# Side-chain preferences of a minibinder against a nucleoside triphosphate pyrophosphatase

The target was a nucleoside triphosphate pyrophosphatase, an enzyme of a class that releases pyrophosphate from nucleotides. The modelled site comprised helices bearing both hydrophobic and acidic side chains, a neighbouring strand and adjoining loops. An 82-residue minibinder met this surface with two helices.

Target sequence: MSKVILATTSPYRKEVFAYIGIPFVTEKSNVDESRVKRESPEKLVRALSQLKAEAVAKNHRDAIVIGMDSVGCFNHQILEKPKSREEAFQRLRSLSLKNFQFYTGVFVIDIASKKRISRIVKTEIFMRNLSDEEIKRYLNEDPEIYNYALGYDPLKYLSSTFVRRIEGSYNNFTRGIPLEEIIEILYELREDLSEFI

Starting binder sequence: SRAVIVVDLRRGEVRVLGAEEPLPRSIDVAARWARRALRRSGAGSPAFKRALFLLRYFVAEFNYRARALGSKQTYEVRLVDS

Folding the sequences together gives this model.
Amino acid sequence: MSKVILATTSPYRKEVFAYIGIPFVTEKSNVDESRVKRESPEKLVRALSQLKAEAVAKNHRDAIVIGMDSVGCFNHQILEKPKSREEAFQRLRSLSLKNFQFYTGVFVIDIASKKRISRIVKTEIFMRNLSDEEIKRYLNEDPEIYNYALGYDPLKYLSSTFVRRIEGSYNNFTRGIPLEEIIEILYELREDLSEFI
Amino acid sequence: SRAVIVVDLRRGEVRVLGAEEPLPRSIDVAARWARRALRRSGAGSPAFKRALFLLRYFVAEFNYRARALGSKQTYEVRLVDS
């Protein structure tokens, strides 16, 4: 039975992927992401998810390797991780009453069969009105603010109330992993997920 | 309104009662996986138990966000051993 390898060290992705209930391990890809131009969110996540899967796949003879990459996009610009509390504040303030997109690329390599599957998942997010006071309260609560692709955590703190509408995969946005699409890819590779157990 | 996803353990079937719209994709995927695991491996199998957990996970997450997802439906998972 082929080993399943998640080419990420993200705690969120590891936790959520475990819900599928198949055996897996995680492995860091060590890809230099600066090699890929950040001009289109779709092209970026497709390229980075592929590079991460390929980098891990090189270390194995028989595995199914899953690479992922996610970015937010607002006003046609890819959102970068905030470098300061003030940048994080201004980011959230700019999103008040606006919509933005969250893209995840998923790239899967089945080494034994040589199959390669690529998916891009987009979620559209509509923010409610955010007061300066609410933003400040959230930023005081969350110690990991600089580690999120979006610049905030949509689930855990006061920020769980920031969204008024979601179009598309909500777990893509809220968890950074489009779990239903990963399940479908695994079904494309095997007729039954029990074959991974 | 609330729809019911009935998992029939003996018949190996998954039915949806009271739905006025197609299942959300995440729930539909998990329901199909649960049915396949049930039919291939049985109700006592680790594969089915994991598939059932995932179905309940997607249902809980969807119900929590139903208004933000633009849905007037919520879902309940019900096991039947007929």

Nothing was measured in the laboratory: all structures and outcomes were computed predictions. Each candidate was made from the running best, initially the starting design, and compared with it.

## The first helix and the acidic patch

In the presence of S26T, predicted binding appeared greatly diminished. Binder Ser26 had hydrogen-bonded to target Tyr170 and rested against target Glu180. The candidate could not be placed reliably, so crowding by threonine's extra methyl group is only a possible explanation.

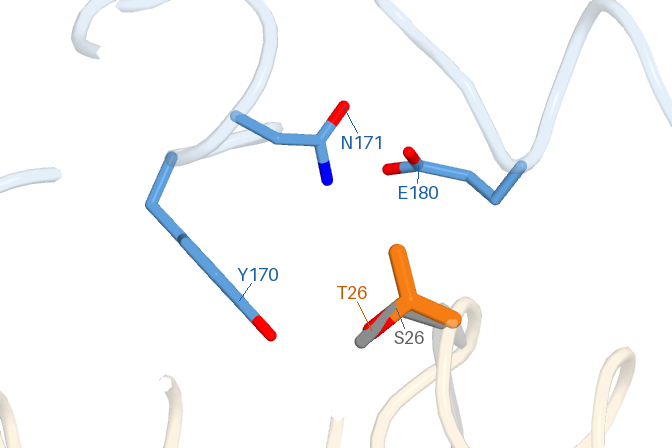
S26T laid onto the earlier pose, with the old side chain gray, the new one orange and target Tyr170, Asn171 and Glu180 blue. Each close-up shows one of several predicted models, with close polar atoms joined by dashes; the text counts only contacts that most of the models share.

R32K was expected to weaken binding severely. Binder Arg32 had formed a salt bridge with target Glu184, whereas the lysine variant yielded no trustworthy complex. Since the charge was preserved, arginine's reach or its broad guanidinium group may have mattered.

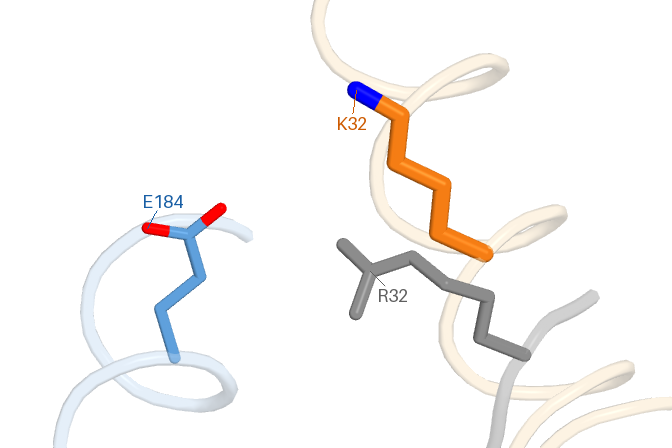
R32K beside target Glu184.

Comparing S26V plus L54F with the running best gave the latter a large predicted advantage. Valine removed the hydroxyl of binder Ser26, while phenylalanine enlarged binder Leu54, which had lain against target Tyr19 and Ile183. The pose was uncertain and the effects inseparable, although both substitutions at position 26 introduced a β-branched side chain.

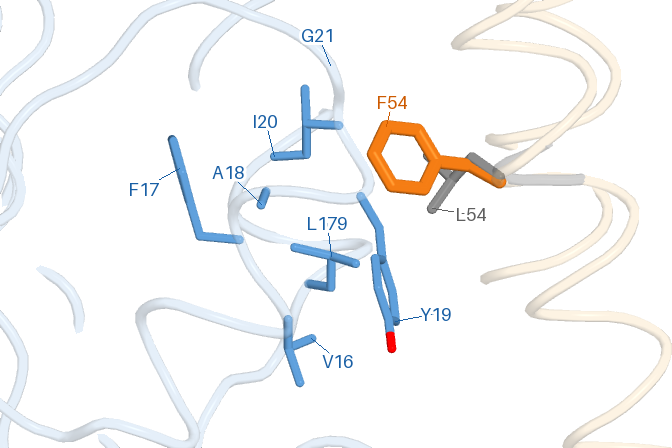
L54F laid onto the earlier pose, near target Val16, Tyr19, Ile20 and Leu179.

## The surface around target Tyr170

Once R65W was in place, the binder was predicted to bind far more tightly, and this candidate became the running best. Binder Arg65 had contacted target Tyr170 and Thr174; tryptophan kept both and reached target Ile166. Its broad indole ring probably covered this largely nonpolar patch better. Binder Glu61 also engaged target Asn171, while binder Ser26 lost its hydrogen bond to target Tyr170, suggesting that this bond was dispensable.

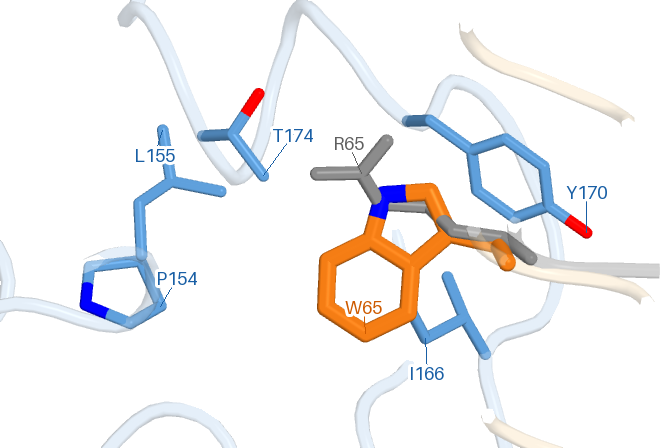
R65W among target Leu155, Ile166, Tyr170 and Thr174.

Set against the running best, the E61Y variant was modelled as the weaker binder. Binder Glu61 had touched target Tyr170 and Asn171 and hydrogen-bonded to the latter's backbone. Tyrosine retained target Tyr170 but bonded to target Thr174 instead, apparently a poor exchange for a carboxylate well suited to accepting a backbone hydrogen bond.

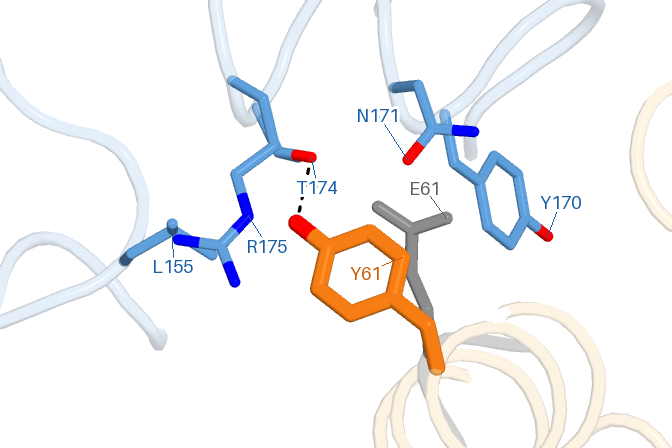
E61Y near target Tyr170, Asn171, Thr174 and Arg175.

## The central helix contact and its flanks

With V29H present, computed binding appeared diminished. Binder Val29 had nestled against target Glu180, Ile183 and Glu184. Histidine gained a hydrogen bond to target Glu184 but lost target Ile183, and neighbouring binder Trp33 changed contacts. A compact nonpolar group seemed to fit better here.

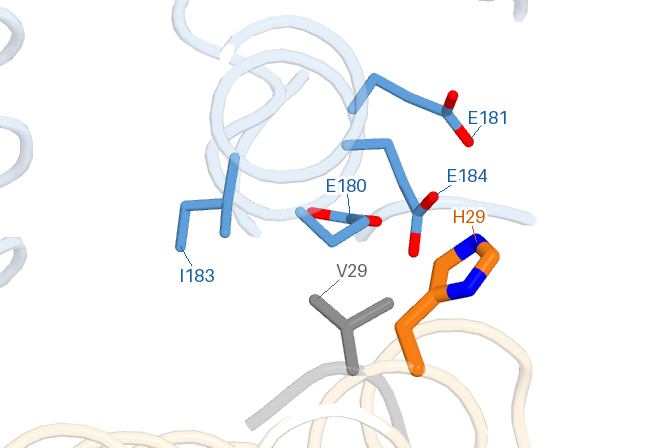
V29H among target Glu180, Glu181, Ile183 and Glu184.

R50Y with F62L was expected to weaken binding. Binder Arg50 had hydrogen-bonded to the backbone of target Gly21 and reached target Ile197; tyrosine lost both interactions and lay against target Ile20 and Gly21. Binder Leu62 still met target Tyr170, but without phenylalanine's aromatic face. Either change could have been responsible.

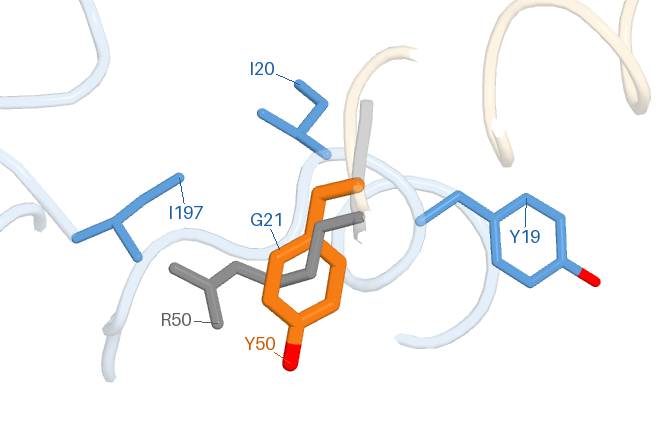
R50Y near target Tyr19, Ile20, Gly21 and Ile197.

Between R25N and the running best, the predicted advantage lay with the running best. Binder Arg25 had formed a salt bridge with target Glu181, whereas the shorter, neutral asparagine only grazed target Glu180 and Glu181. This acidic patch probably rewarded a long, positively charged side chain.

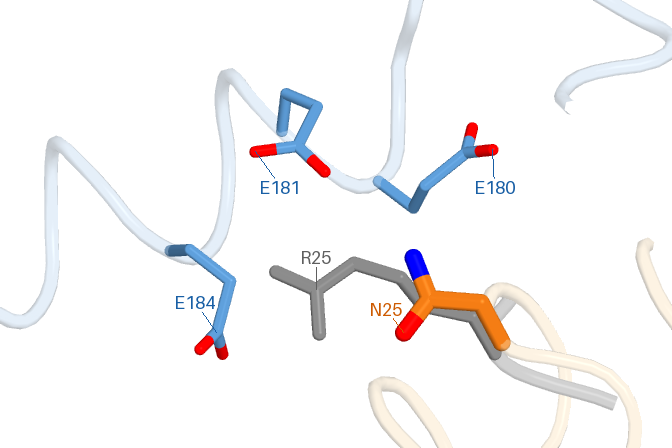
R25N near target Glu180, Glu181 and Glu184.

## The strand edge and the outer loops

Once R50Q and L69Y were introduced, the binder was predicted to bind more loosely. At binder position 50, the hydrogen bond moved from the backbone of target Gly21 to that of Tyr19. Binder Leu69 had lain along target Val163 to Ile166; tyrosine kept only Ile166 of that stretch and bonded to the backbone of target Gly168 and Tyr170. Binder Glu61 also traded target Asn171 for Arg175. Neither mutation could be singled out.

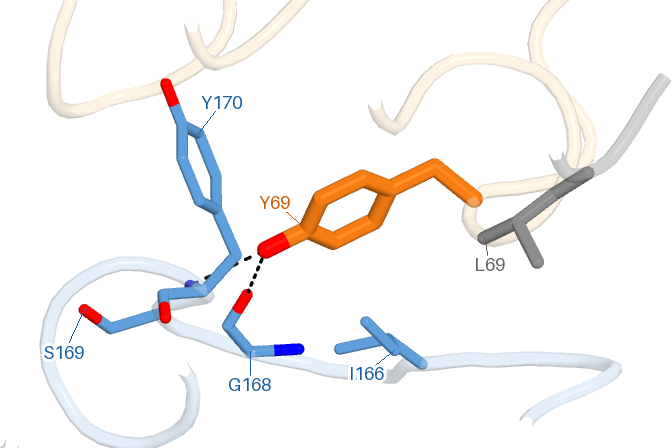
L69Y, with the old binder laid onto the new pose, near target Ile166, Gly168, Ser169 and Tyr170.

Against the running best, the variant carrying S41H and F62H was modelled as binding tighter, and both mutations were carried forward. Binder Ser41 had lacked a steady partner, whereas histidine reached target Asp192 and hydrogen-bonded to it. Binder His62 preserved the ring contact with target Tyr170 and added a hydrogen bond. Imidazole's ability to combine packing with polar bonding may have helped at either position.

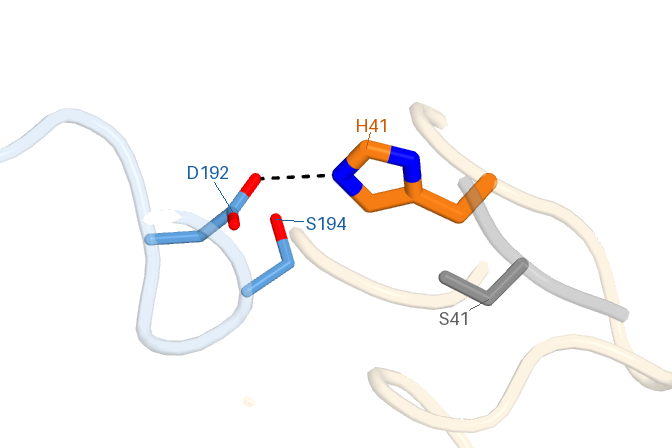
S41H beside target Asp192 and Ser194.

In the presence of A47G and L69F, predicted binding appeared essentially unaffected, and neither was kept. Binder position 47 only brushed the target near Ser194, as either alanine or glycine. Binder Phe69 covered the same target stretch as leucine, Val163 to Ile166, so the larger ring found no new partner.

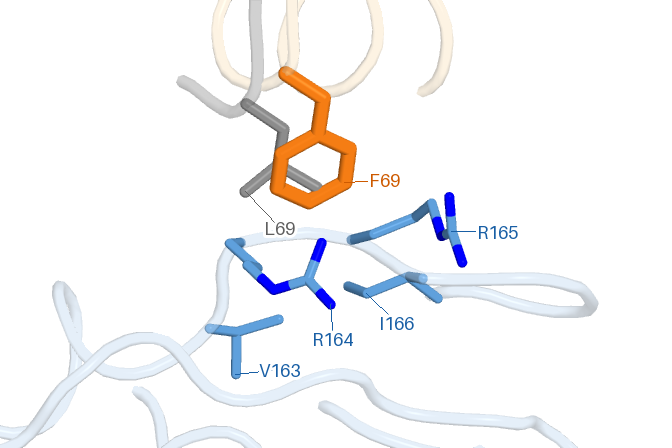
L69F along target Val163, Arg164, Arg165 and Ile166.

A68V was expected to leave binding much as it was, and was not retained. Neither alanine nor valine at this binder position made lasting contact with the target, so the added bulk presumably had nothing to cover.

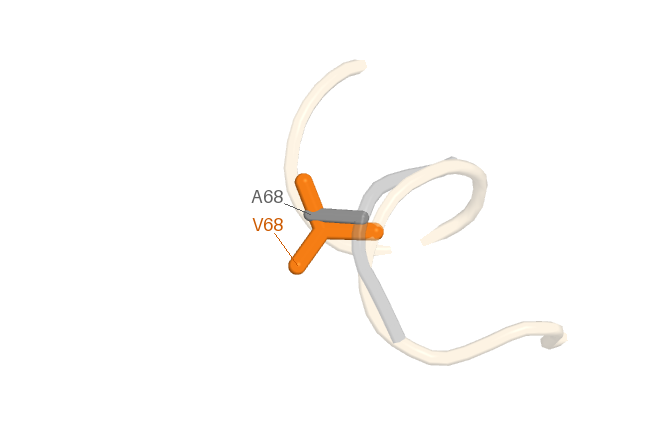
A68V, with no target residue close enough to be drawn.

The comparison of L69D with the running best ended in a predicted tie, and leucine stayed. Of the earlier contacts, binder Asp69 kept only target Arg165, and it sat near the like charge of target Glu167. The contacts did not readily explain this tolerance, though binder Trp65 now reached target Val163 and may have compensated.

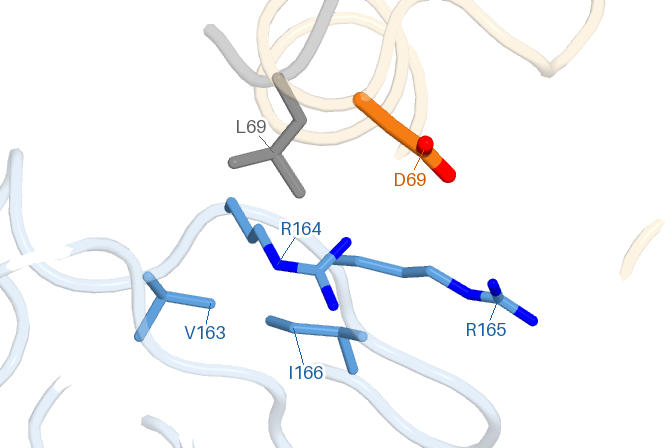
L69D along target Val163, Arg164, Arg165 and Ile166.

## The hydrophobic surface around target Ile183

With W33T and H41V in place, the binder was predicted to bind about as before, and the running best stood. Binder Trp33 had touched target Ile183 and Tyr187, of which threonine kept only the tyrosine. Binder Val41 lost the hold on target Asp192, and binder His62 lost its hydrogen bond to target Tyr170. Why these losses cost so little was not evident from the contacts.

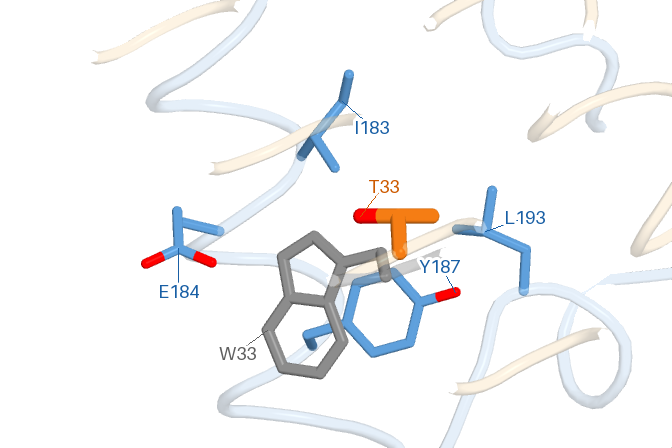
W33T near target Ile183, Glu184, Tyr187 and Leu193.

Relative to the running best, the variant with R50P and F58E was modelled as binding far more weakly. Binder Phe58 had rested on target Leu179, Glu180 and Ile183. Glutamate gave up this packing and, although it bonded to target Asn171, brought a negative charge close to target Glu180. Binder Pro50 kept target Gly21 but lost Ile20, and proline can strain a helix. Lost burial, repulsion and strain were all plausible causes.

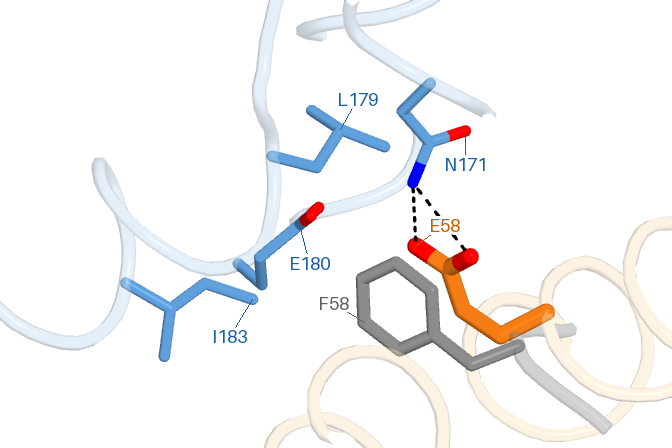
F58E among target Asn171, Leu179, Glu180 and Ile183.

In the presence of L54V, predicted binding appeared enhanced, and the mutation was kept. Binder Leu54 had contacted target Tyr19, Ile20 and Ile183, whereas valine touched only Tyr19. Meanwhile, binder Trp33 gained target Ile20, and binder Glu61 settled against target Asn171. The smaller side chain may have let its neighbours seat better, but several polar contacts were also lost, so the cause remained uncertain.

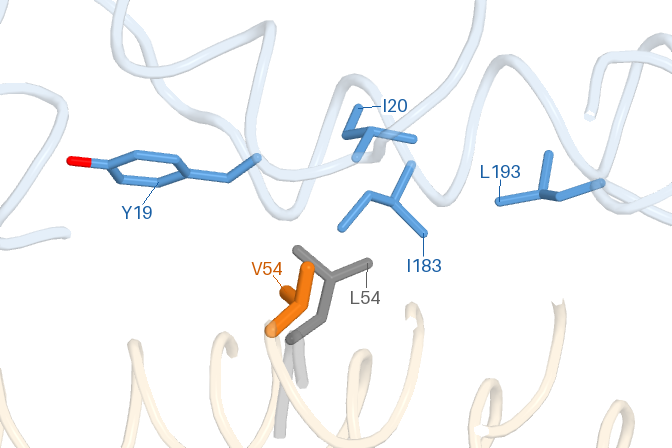
L54V near target Tyr19, Ile20, Ile183 and Leu193.

## The interface as a whole

The best design overall combined S41H, L54V, F62H and R65W. Its interface was modelled with confidence, and its predicted binding was far better than that of the start.

Final binder sequence: SRAVIVVDLRRGEVRVLGAEEPLPRSIDVAARWARRALRRHGAGSPAFKRALFVLRYFVAEHNYWARALGSKQTYEVRLVDS

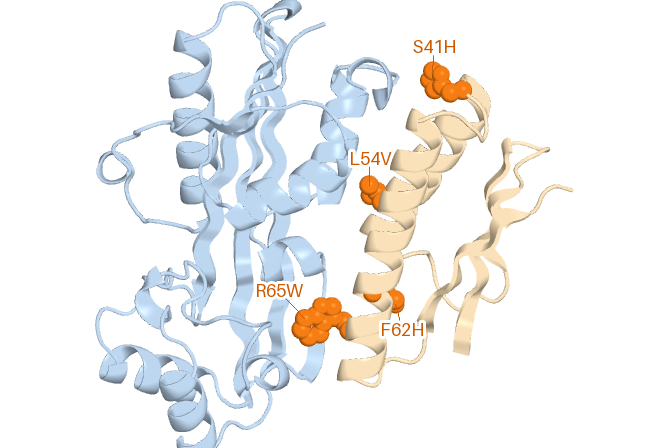
The final complex, with the target pale blue, the binder pale orange and side chains that differ from the start as orange spheres.

On the binder's second helix, the predictions most clearly favored tryptophan at position 65, covering target Ile166, Tyr170 and Thr174. They also favored binder Glu61 against target Asn171 and a compact Val54 against target Tyr19. Support for binder Phe58 on target Leu179 and Ile183, binder Arg50 beside target Gly21 and binder His62 on target Tyr170 came only from paired mutations.

On the first helix, they favored arginines at binder positions 25 and 32 facing target Glu181 and Glu184, a small serine at 26, and a nonpolar valine at 29 against target Ile183. Binder His41, near target Asp192, arrived in a favorable pair but was replaceable together with Trp33. Binder positions 47, 68 and 69 also tolerated some change.

The predictions argued against β-branching at binder position 26, shorter replacements for Arg25 or Arg32, histidine at 29 and tyrosine at 61, and against proline at 50 combined with an acid at 58. A new hydrogen bond was no assurance of better predicted binding when it displaced existing packing.